Engineer: The target is actin-depolymerizing factor 5 from Mesangiospermae.

Target sequence: MAMAYKMATEGMNVKEECQRWFMEMKWKKVHRFVVYKIDERSRAVLVDKVGGPGEGYEELVAALPTDDCRYAVFDFDFVTVDNCQKSKIFFIAWSPTASRIRAKILYATSKQGLRRVLDGVHYEVQATDSSEMGYDVIRGRAQ

Starting nanobody, numbered sequentially: QVQLQESGGGLVQAGGSLRLSCAASGNILDLNSMGWYRQAPGKEREFVAAIDQIRVTLYADSVKGRFTISRDNAKNTVYLQMNSLKPEDTAVYYCASDHMRYWGQGTQVTVSS

Computed backbone of the complex, before any changes:
């Protein structure tokens, strides 16, 4: 009981690669998204996929499983009507209805640990399907 | 509005060292990470180094092991220590905020052989 309780209240380890690829996305501007997952055995948040050159919103959506949770960051990069370059970083908590209850709880309770090391997220989106992270939702928040 | 001001550029012989500074002022709550780009004549601007609020660092391969980025949060200043300088490092060095929203005016670094 005491050992099990201690393990349940310990935070997830966030692998160094999670911050590194986030910084790569923000500064090198080659990769527009990073997908994260939790490895329950190692109790770690790690990188599941980094968007390749030229990959964008559609490839991010395709990388999110319909029956499991993920986190993701997406760099929505646009030019305003007055020609100012803008970039908004979206954090996506992906929790589809078909996910196991244990996964939904684990991802909900581990989110803050990842968010603490991802410096510069502008908006957070909770999504259970792709319509909740659709282009109109993202664009409306980016303004 | 954030203003970024570089200093510390100059002329140095190959093998020498320089330390660049970038001081941030204004509405600094908009800043999360800061970094450096450089642009040599006739070349595209290239990434050099960046550091975030929790001191995670990122370097271009061409400068790893020779350049060190650091920050002083009390002074809202980021530093680029450049050691073992090569003529190829000759460029205008620009301080930038993340997402390339704010830029400094640039400081010239010239490395003579």
């Amino acid at each position: 009981m005491a050992m099990a309780y201690k393990m349940a209240t310990e935070g997830m380890n966030v692998k160094e690669e999670c911050q590194r690829w986030f910084m790569e996305m923000k500064w090198k501007k080659v990769h527009r998204f990073v997908v994260y997952k939790i490895d329950e055995r190692s109790r770690a948040v790690l990188v599941d996929k980094v968007g390749g050159p030229g990959e964008g919103y559609e490839e991010l959506v395709a990388a999110l499983p319909t029956d499991d949770c993920r986190y993701a960051v997406f760099d929505f990069d646009f030019v305003t009507v007055d020609n100012c370059q803008k970039s908004k970083i979206f954090f996506i908590a992906w929790s589809p209805t078909a996910s196991r209850i244990r996964a939904k709880i684990l991802y909900a309770t581990s989110k803050q640990g990842l968010r603490r090391v991802l410096d510069g997220v502008h908006y957070e989106v909770q999504a259970t399907d792709s319509s909740e992270m659709g282009y109109d939702v993202i664009r409306g928040r980016a303004q | 509005q954030v203003q970024l001001q570089e200093s510390g550029g100059g002329l140095v012989q190959a093998g020498g060292s320089l330390r660049l500074s970038c001081a941030a002022s204004g509405n600094i709550l908009d800043l999360n990470s800061m970094g450096w780009y450089r642009q040599a004549p006739g070349k595209e601007r290239e990434f050099v180094a960046a550091i975030d609020q929790i001191r995670v660092t990122l370097y271009a391969d061409s400068v790893k092991g020779r350049f060190t980025i650091s920050r002083d949060n009390a002074k809202n200043t980021v530093y680029l220590q450049m050691n073992s300088l090569k003529p190829e490092d000759t460029a205008v060095y620009y301080c930038a905020s993340d997402h390339m929203r704010y830029w400094g005016q640039g400081t010239q670094v010239t490395v003579s052989s």

Analyst: All structures and binding effects here are computed rather than measured, so they may be mistaken.

Engineer: The first mutant has leucine in place of Ile54, a binder residue in CDR2 that rests against the target's Val117. What happens?

Analyst: The replacement is predicted to be neutral. Leucine keeps the Val117 contact, probably because it offers a similar hydrophobic surface. Elsewhere, binder His99 gains a hydrogen bond to target Lys29. The starting design remains the template, meaning the best design so far, from which the next mutant is made.

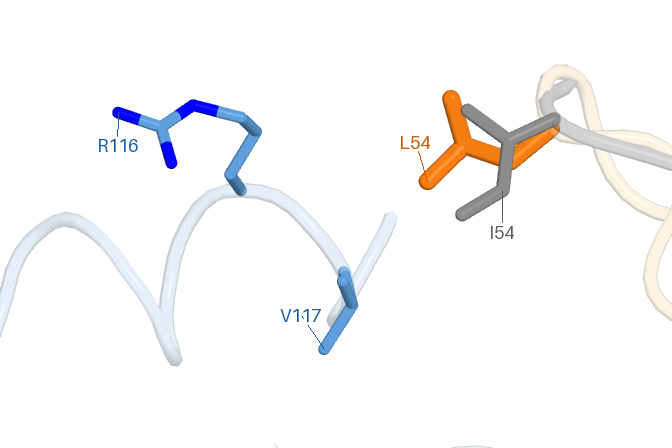
Leucine (orange) in place of Ile54 (gray), with target Arg116 and Val117 in blue. Dashes in these pictures mark polar contacts in a single prediction; the description keeps to bonds found in a majority of the models.

Engineer: What about arginine in place of Tyr59, a CDR2 residue that only grazes target Lys28?

Analyst: Computed binding goes down. Arginine also just grazes Lys28, while binder Ser33 loses its hydrogen bond to target Trp27. A positive charge near the lysine may be unwelcome, or the effect may be indirect.

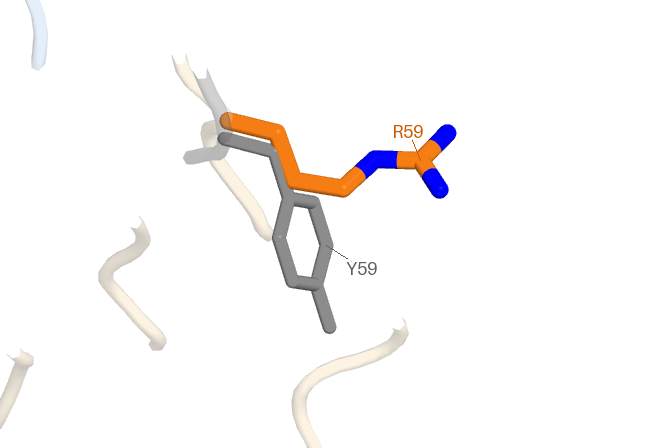
Arginine in place of Tyr59, with no target residue close enough to draw.

Engineer: In CDR3, Asp98 forms a salt bridge with target Lys26 and lies against Trp27. How does tryptophan in place of Asp98 fare?

Analyst: It is predicted to be very damaging. The model finds no reliable placement for this mutant, so its contacts are unknown. Removing the charge and adding a bulky ring could both contribute.

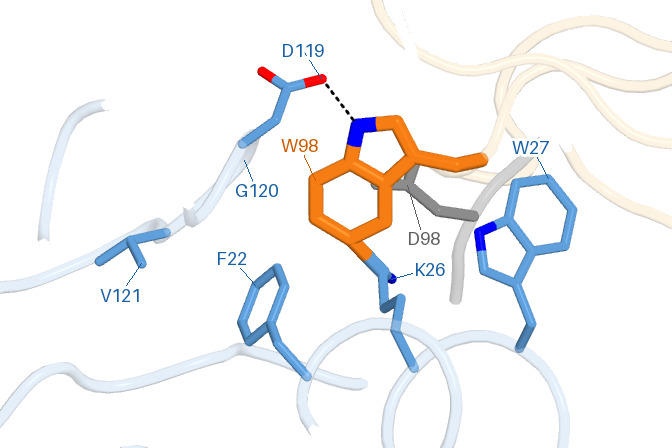
Tryptophan in place of Asp98, near target Lys26, Trp27, Asp119 and Gly120.

Engineer: Leu58 in CDR2 touches the target's Met23, Glu24 and Lys28. What does lysine in place of Leu58 do?

Analyst: Computed binding goes down sharply, and no dependable complex emerges. Leucine probably covers Met23 and the carbon stretches of the charged side chains, a job for which lysine seems poorly suited despite the nearby glutamate.

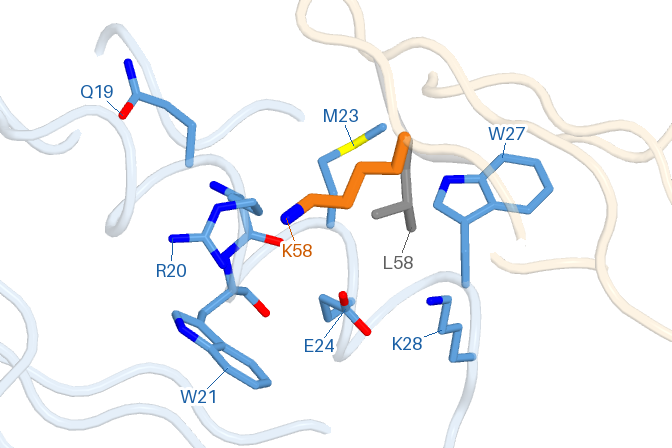
Lysine in place of Leu58, overlaid on the template's pose beside target Met23, Glu24 and Lys28.

Engineer: And phenylalanine in place of Val56, which contacts target Gln19 from CDR2?

Analyst: That is predicted to boost binding, and this mutant becomes the template. The ring keeps Gln19 and also reaches Glu16 and Arg20, so it likely helps by covering more of the target's helix. Binder Ser33 adds a hydrogen bond to target Lys26, while binder Met100 loses touch with target Lys29.

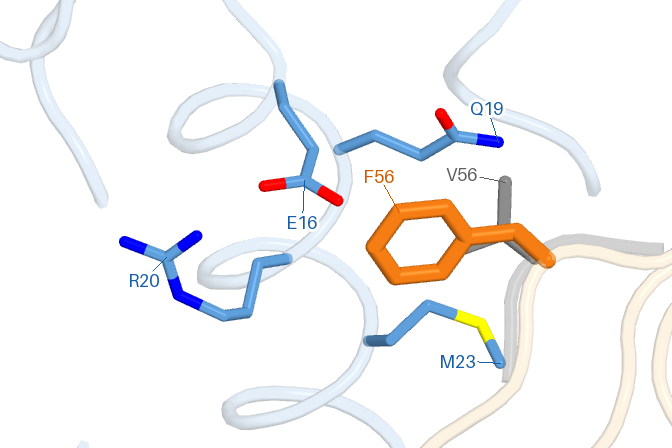
Phenylalanine in place of Val56, with target Glu16, Gln19, Arg20 and Met23.

Engineer: Next come glutamate in place of Ser33, glutamate in place of Ala50 and alanine in place of Ser97. Ser33, in CDR1, touches target Met23 and hydrogen-bonds to Lys26 and Trp27. Ala50 in CDR2 sits against that tryptophan, and Ser97 in CDR3 skims it.

Analyst: Together they are predicted to be strongly deleterious, and the binding geometry is uncertain. Two long, charged side chains may crowd Trp27, but no single replacement can be blamed.

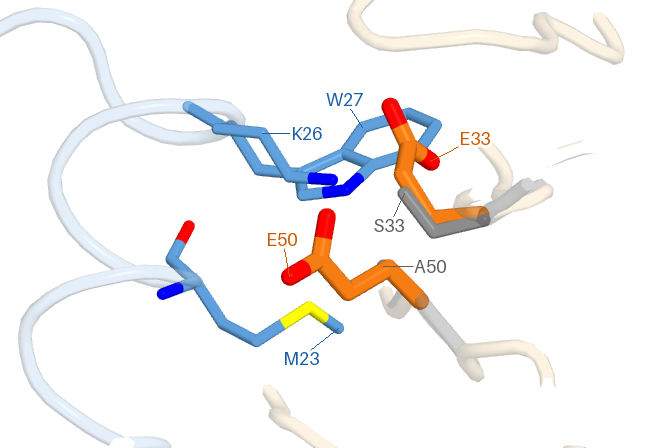
Glutamates in place of Ser33 and Ala50, overlaid on the template's pose near target Met23, Lys26 and Trp27.

Engineer: Binder Asp98 still pairs with target Lys26 and touches Trp27. What about valine in place of Asp98?

Analyst: This mutant is far less likely to bind, by the model. Valine touches Lys26 but cannot form a salt bridge, and it misses Trp27. Since both valine and tryptophan fare badly here, the lost charge is a likelier explanation than size alone.

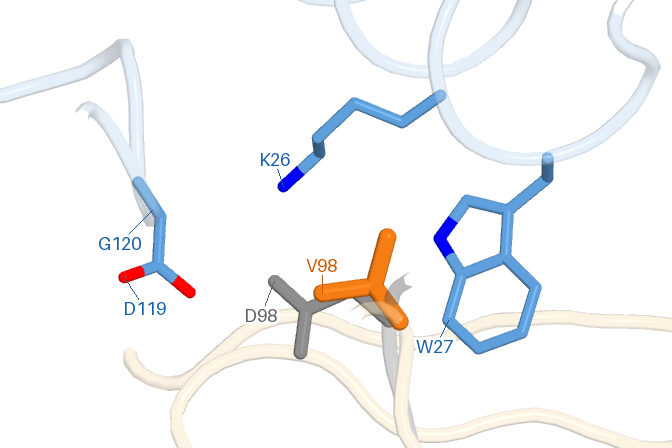
Valine in place of Asp98, with target Lys26, Trp27, Asp119 and Gly120.

Engineer: Suppose the binder has leucine in place of Ser33, the residue that hydrogen-bonds to target Lys26 and Trp27.

Analyst: That is predicted to diminish binding greatly. Leucine lies against target Met23, Lys26 and Trp27 but makes neither hydrogen bond, and binder Asp98 loses its salt bridge to Lys26. Hydrophobic contact seems a poor substitute for these polar interactions.

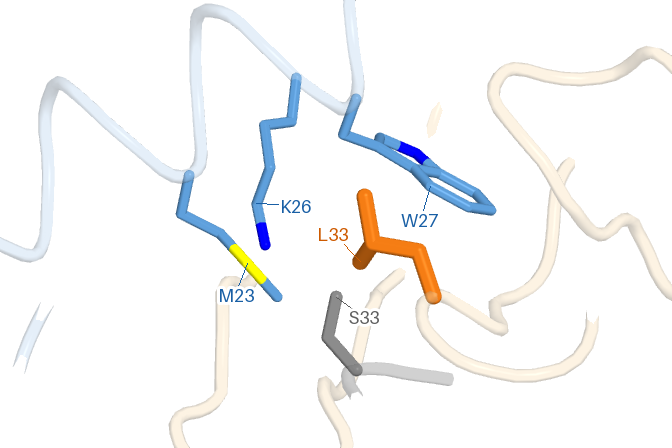
Leucine in place of Ser33, beside target Met23, Lys26 and Trp27.

Engineer: Ile28 in CDR1 has no consistent contact with the target. What comes of threonine in place of Ile28?

Analyst: It is predicted to be tolerated, with no clear gain, so the template keeps isoleucine. Threonine also stays out of the interface, which probably explains why the added polarity matters little.

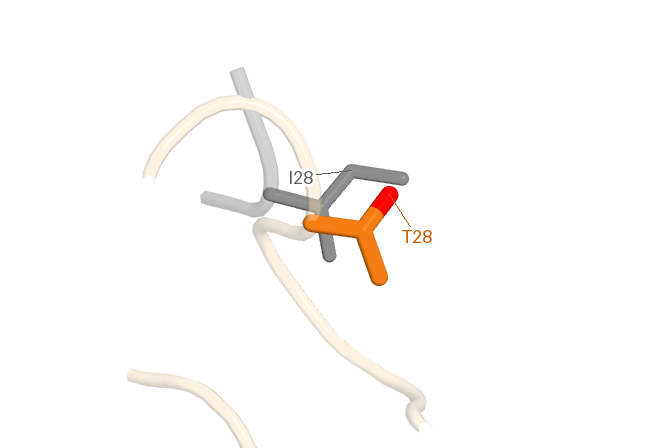
Threonine in place of Ile28, with no target residue within drawing range.

Engineer: Another mutant combines serine in place of Asn32, serine in place of Ile51 and leucine in place of Ser97. Asn32 in CDR1 meets the target's loop at Asp119 and Gly120. Ile51 in CDR2 brushes target Met23, as Ser97 does Trp27.

Analyst: Computed binding goes down. Ser32 touches only Asp119, Ser51 remains marginal, and Leu97 makes no lasting contact. Binder Asp98 loses both its Lys26 salt bridge and its Trp27 contact, which may explain the decline, though it is unclear which replacement is responsible.

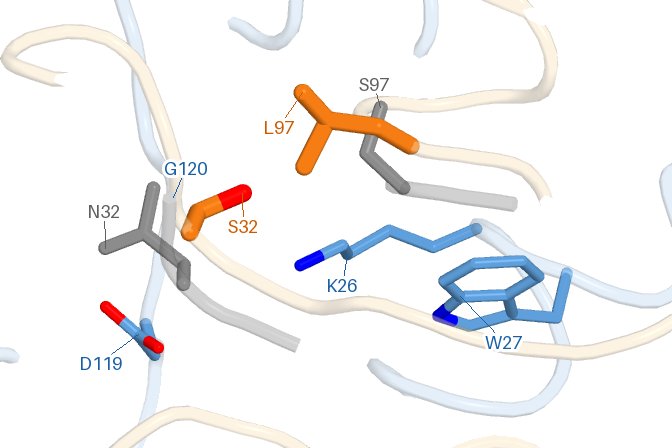
Serine in place of Asn32 and leucine in place of Ser97, with target Lys26, Trp27, Asp119 and Gly120.

Engineer: How about tyrosine in place of Ile54, arginine in place of Ala96 and isoleucine in place of Ser97? Ile54 leans on target Val117, and the two CDR3 residues hardly reach target Trp27.

Analyst: The combination is predicted to be damaging. Tyr54 trades Val117 for target Arg116 and hydrogen-bonds to its backbone, while the other two stay at the edge of Trp27. Binder Ser33 loses its hydrogen bond to Trp27, and Asn32 its contact with target Gly120. Those losses may outweigh the gains.

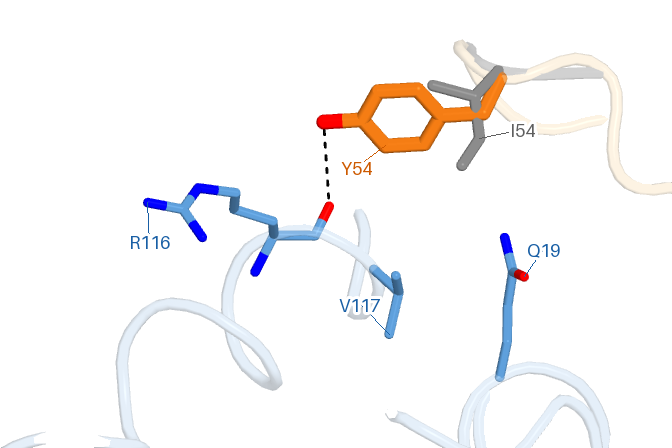
Tyrosine in place of Ile54, near target Gln19, Arg116 and Val117.

Engineer: In this template, Leu58 lies on target Met23 and Glu24. What does phenylalanine in place of Leu58 give?

Analyst: A mutant less likely to bind, by the model. The ring keeps both contacts and adds target Arg20 and Lys28. However, binder Asp52 loses contact with Met23, and Ser33 loses its hydrogen bond to target Trp27. The larger side chain may be nudging its neighbors out of position.

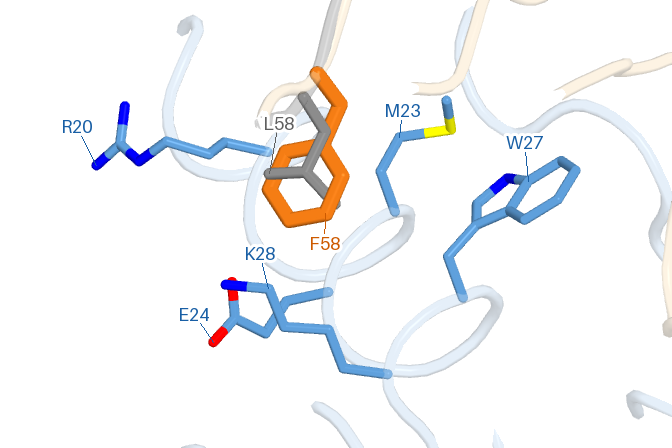
Phenylalanine in place of Leu58, with target Arg20, Met23, Glu24 and Lys28.

Engineer: Now take alanine in place of Ser33, asparagine in place of Gly35 and glycine in place of Ala50. All border target Trp27: Ser33 hydrogen-bonds to it, Ala50 rests on it, and Gly35 in CDR1 just reaches it.

Analyst: Computed binding goes down steeply, with no trustworthy arrangement of the two proteins. The set removes a hydroxyl, adds bulk and trims a methyl group, which together plausibly spoil the fit around Trp27.

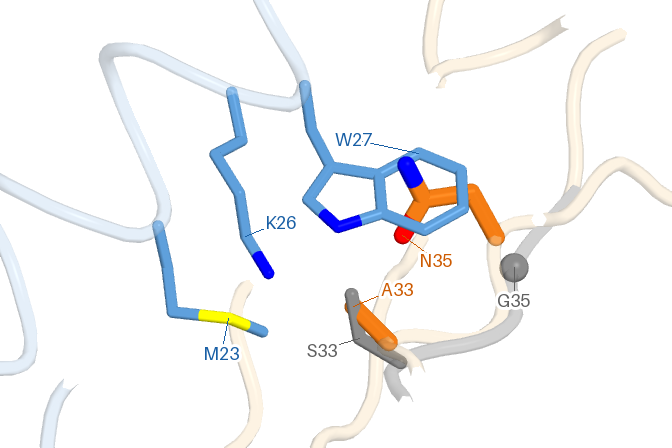
Alanine in place of Ser33 and asparagine in place of Gly35, overlaid on the template's pose near target Met23, Lys26 and Trp27.

Engineer: And lysine in place of Ser33 alone, where the serine meets target Met23, Lys26 and Trp27?

Analyst: It is predicted to be highly deleterious. The model cannot settle on a complex, but a long, positive side chain would likely be cramped here and repelled by Lys26.

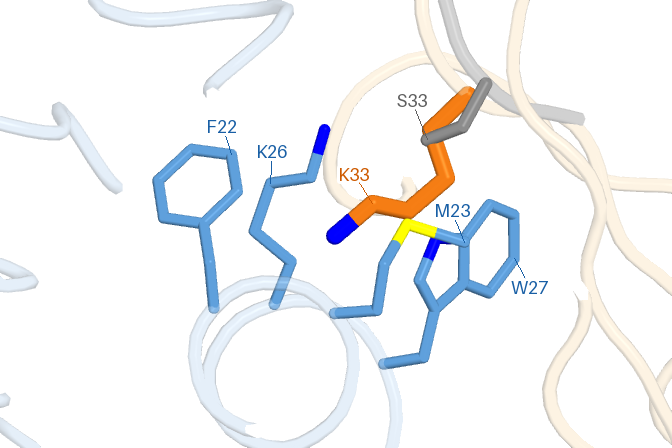
Lysine in place of Ser33, overlaid on the template's pose beside target Met23, Lys26 and Trp27.

Engineer: Gln53 in CDR2 makes only glancing contact with target Asp119. What about arginine in place of Gln53?

Analyst: Computed binding goes up, and Arg53 joins Phe56 in the template. It lies against Asp119, forming a salt bridge and a hydrogen bond from its own backbone. Pairing with this acidic loop residue is the likely benefit.

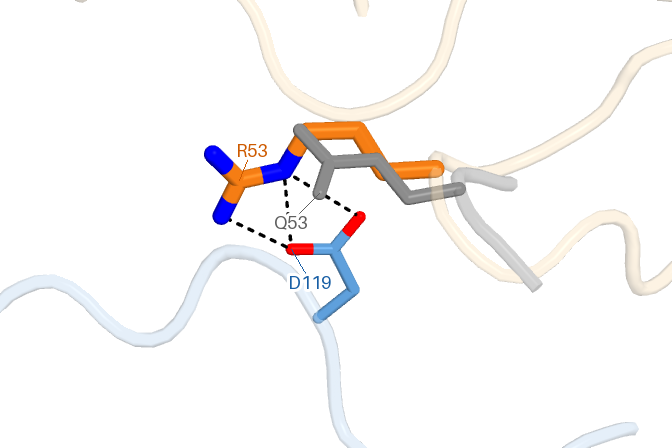
Arginine in place of Gln53, with target Asp119.

Engineer: Consider glutamate in place of Asp52, serine in place of Tyr59 and histidine in place of Arg101. Asp52 in CDR2 touches target Met23 and the like-charged Asp119. Tyr59 grazes target Lys28, and Arg101 in CDR3 lies near target Lys88.

Analyst: These are predicted to diminish binding. Glu52 gains a salt bridge to target Lys26 and a hydrogen bond to Trp27, but stays near Asp119. Ser59 and His101 scarcely meet the target. Binder Ser33 loses its Met23 contact and its Lys26 hydrogen bond, so the new interactions may come at the expense of existing ones.

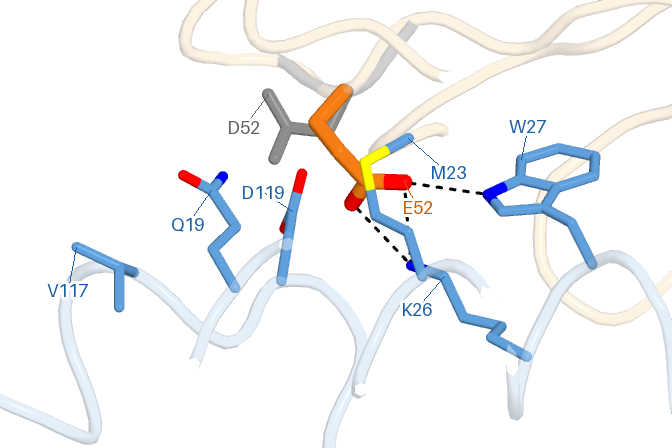
Glutamate in place of Asp52, near target Met23, Lys26, Trp27 and Asp119.

Engineer: What happens with methionine in place of Ser97, the CDR3 residue at the fringe of target Trp27?

Analyst: The replacement is predicted to be deleterious. Methionine finds no stable partner, and binder Asn32, Ser33 and Asp98 lose contact with target Gly120, Met23 and Trp27, respectively. The extra bulk may shift the binding loops.

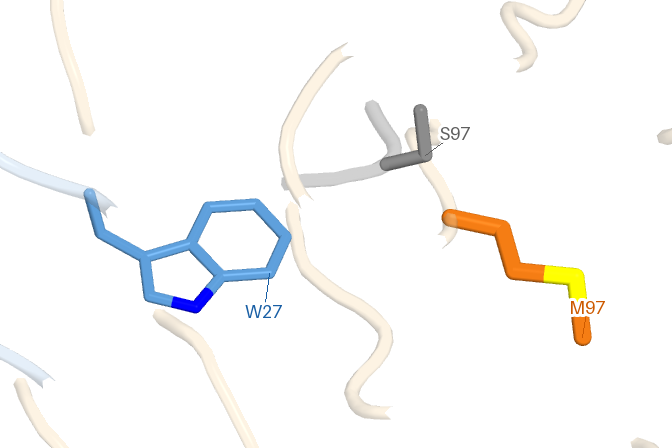
Methionine in place of Ser97, with target Trp27.

Engineer: What of aspartate in place of Ser33, leucine in place of Ile54 and asparagine in place of His99? Ser33 hydrogen-bonds to target Lys26 and Trp27, and Ile54 touches target Val117. His99, in CDR3, contacts target Lys26 and Ile89 and hydrogen-bonds to Lys29 and Ser87.

Analyst: This set is predicted to be advantageous and becomes the template. Asp33 keeps the Trp27 hydrogen bond, forms a salt bridge with Lys26, and bonds through its backbone to target Asp119 despite their like charges. Leu54 stays on Val117. Asn99 hydrogen-bonds to target Lys29 and Asp75 and still touches Ile89. Binder Asp98 gives up its Lys26 salt bridge and Trp27 contact, and hydrogen-bonds to target His122.

Asp33 thus appears to take over the pairing with Lys26. Leu54 was neutral alone in the starting design, which points toward the other two replacements, but their shares cannot be separated.

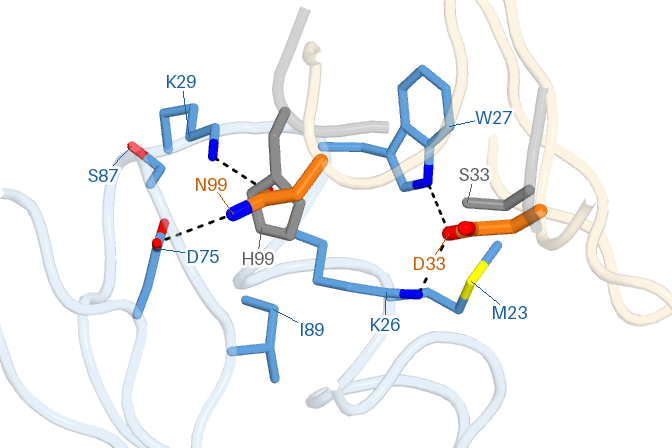
Asparagine in place of His99 and aspartate in place of Ser33, with target Lys26, Trp27, Lys29, Asp75 and Ile89.

Engineer: Which design comes out best overall?

Analyst: That one, carrying Asp33, Arg53, Leu54, Phe56 and Asn99. By the model, it is far more likely to bind than the starting nanobody, and its interface is predicted with confidence.

Final sequence: QVQLQESGGGLVQAGGSLRLSCAASGNILDLNDMGWYRQAPGKEREFVAAIDRLRFTLYADSVKGRFTISRDNAKNTVYLQMNSLKPEDTAVYYCASDNMRYWGQGTQVTVSS

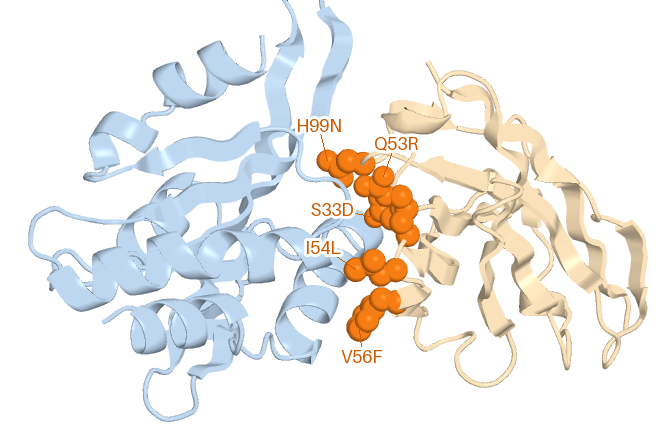
The whole final complex, with the target pale blue, the binder pale orange and side chains that differ from the start as orange spheres.

Engineer: So what does this target want from a binder?

Analyst: The predictions favor a close fit around target Trp27, supplied by binder Asp33, Ala50 and the framework aromatics Tyr37 and Phe47. They also favor a short acidic partner for target Lys26, at binder position 98 or 33. Along the target's helix, they prefer an aromatic ring at binder position 56 and leucine at 58. Arginine at 53 suits target Asp119, and either isoleucine or leucine at 54 suits Val117. Asparagine at 99 fits between target Lys29 and Asp75, though its own contribution is untested.

They disfavor bulky hydrophobic or positive side chains at binder position 33, lysine or phenylalanine at 58, arginine at 59, larger residues at 97, and removing Asp98 while it supplies the only salt bridge to Lys26. Added contacts seem to improve predicted binding only when the polar network around Lys26 and Trp27 is kept or rebuilt.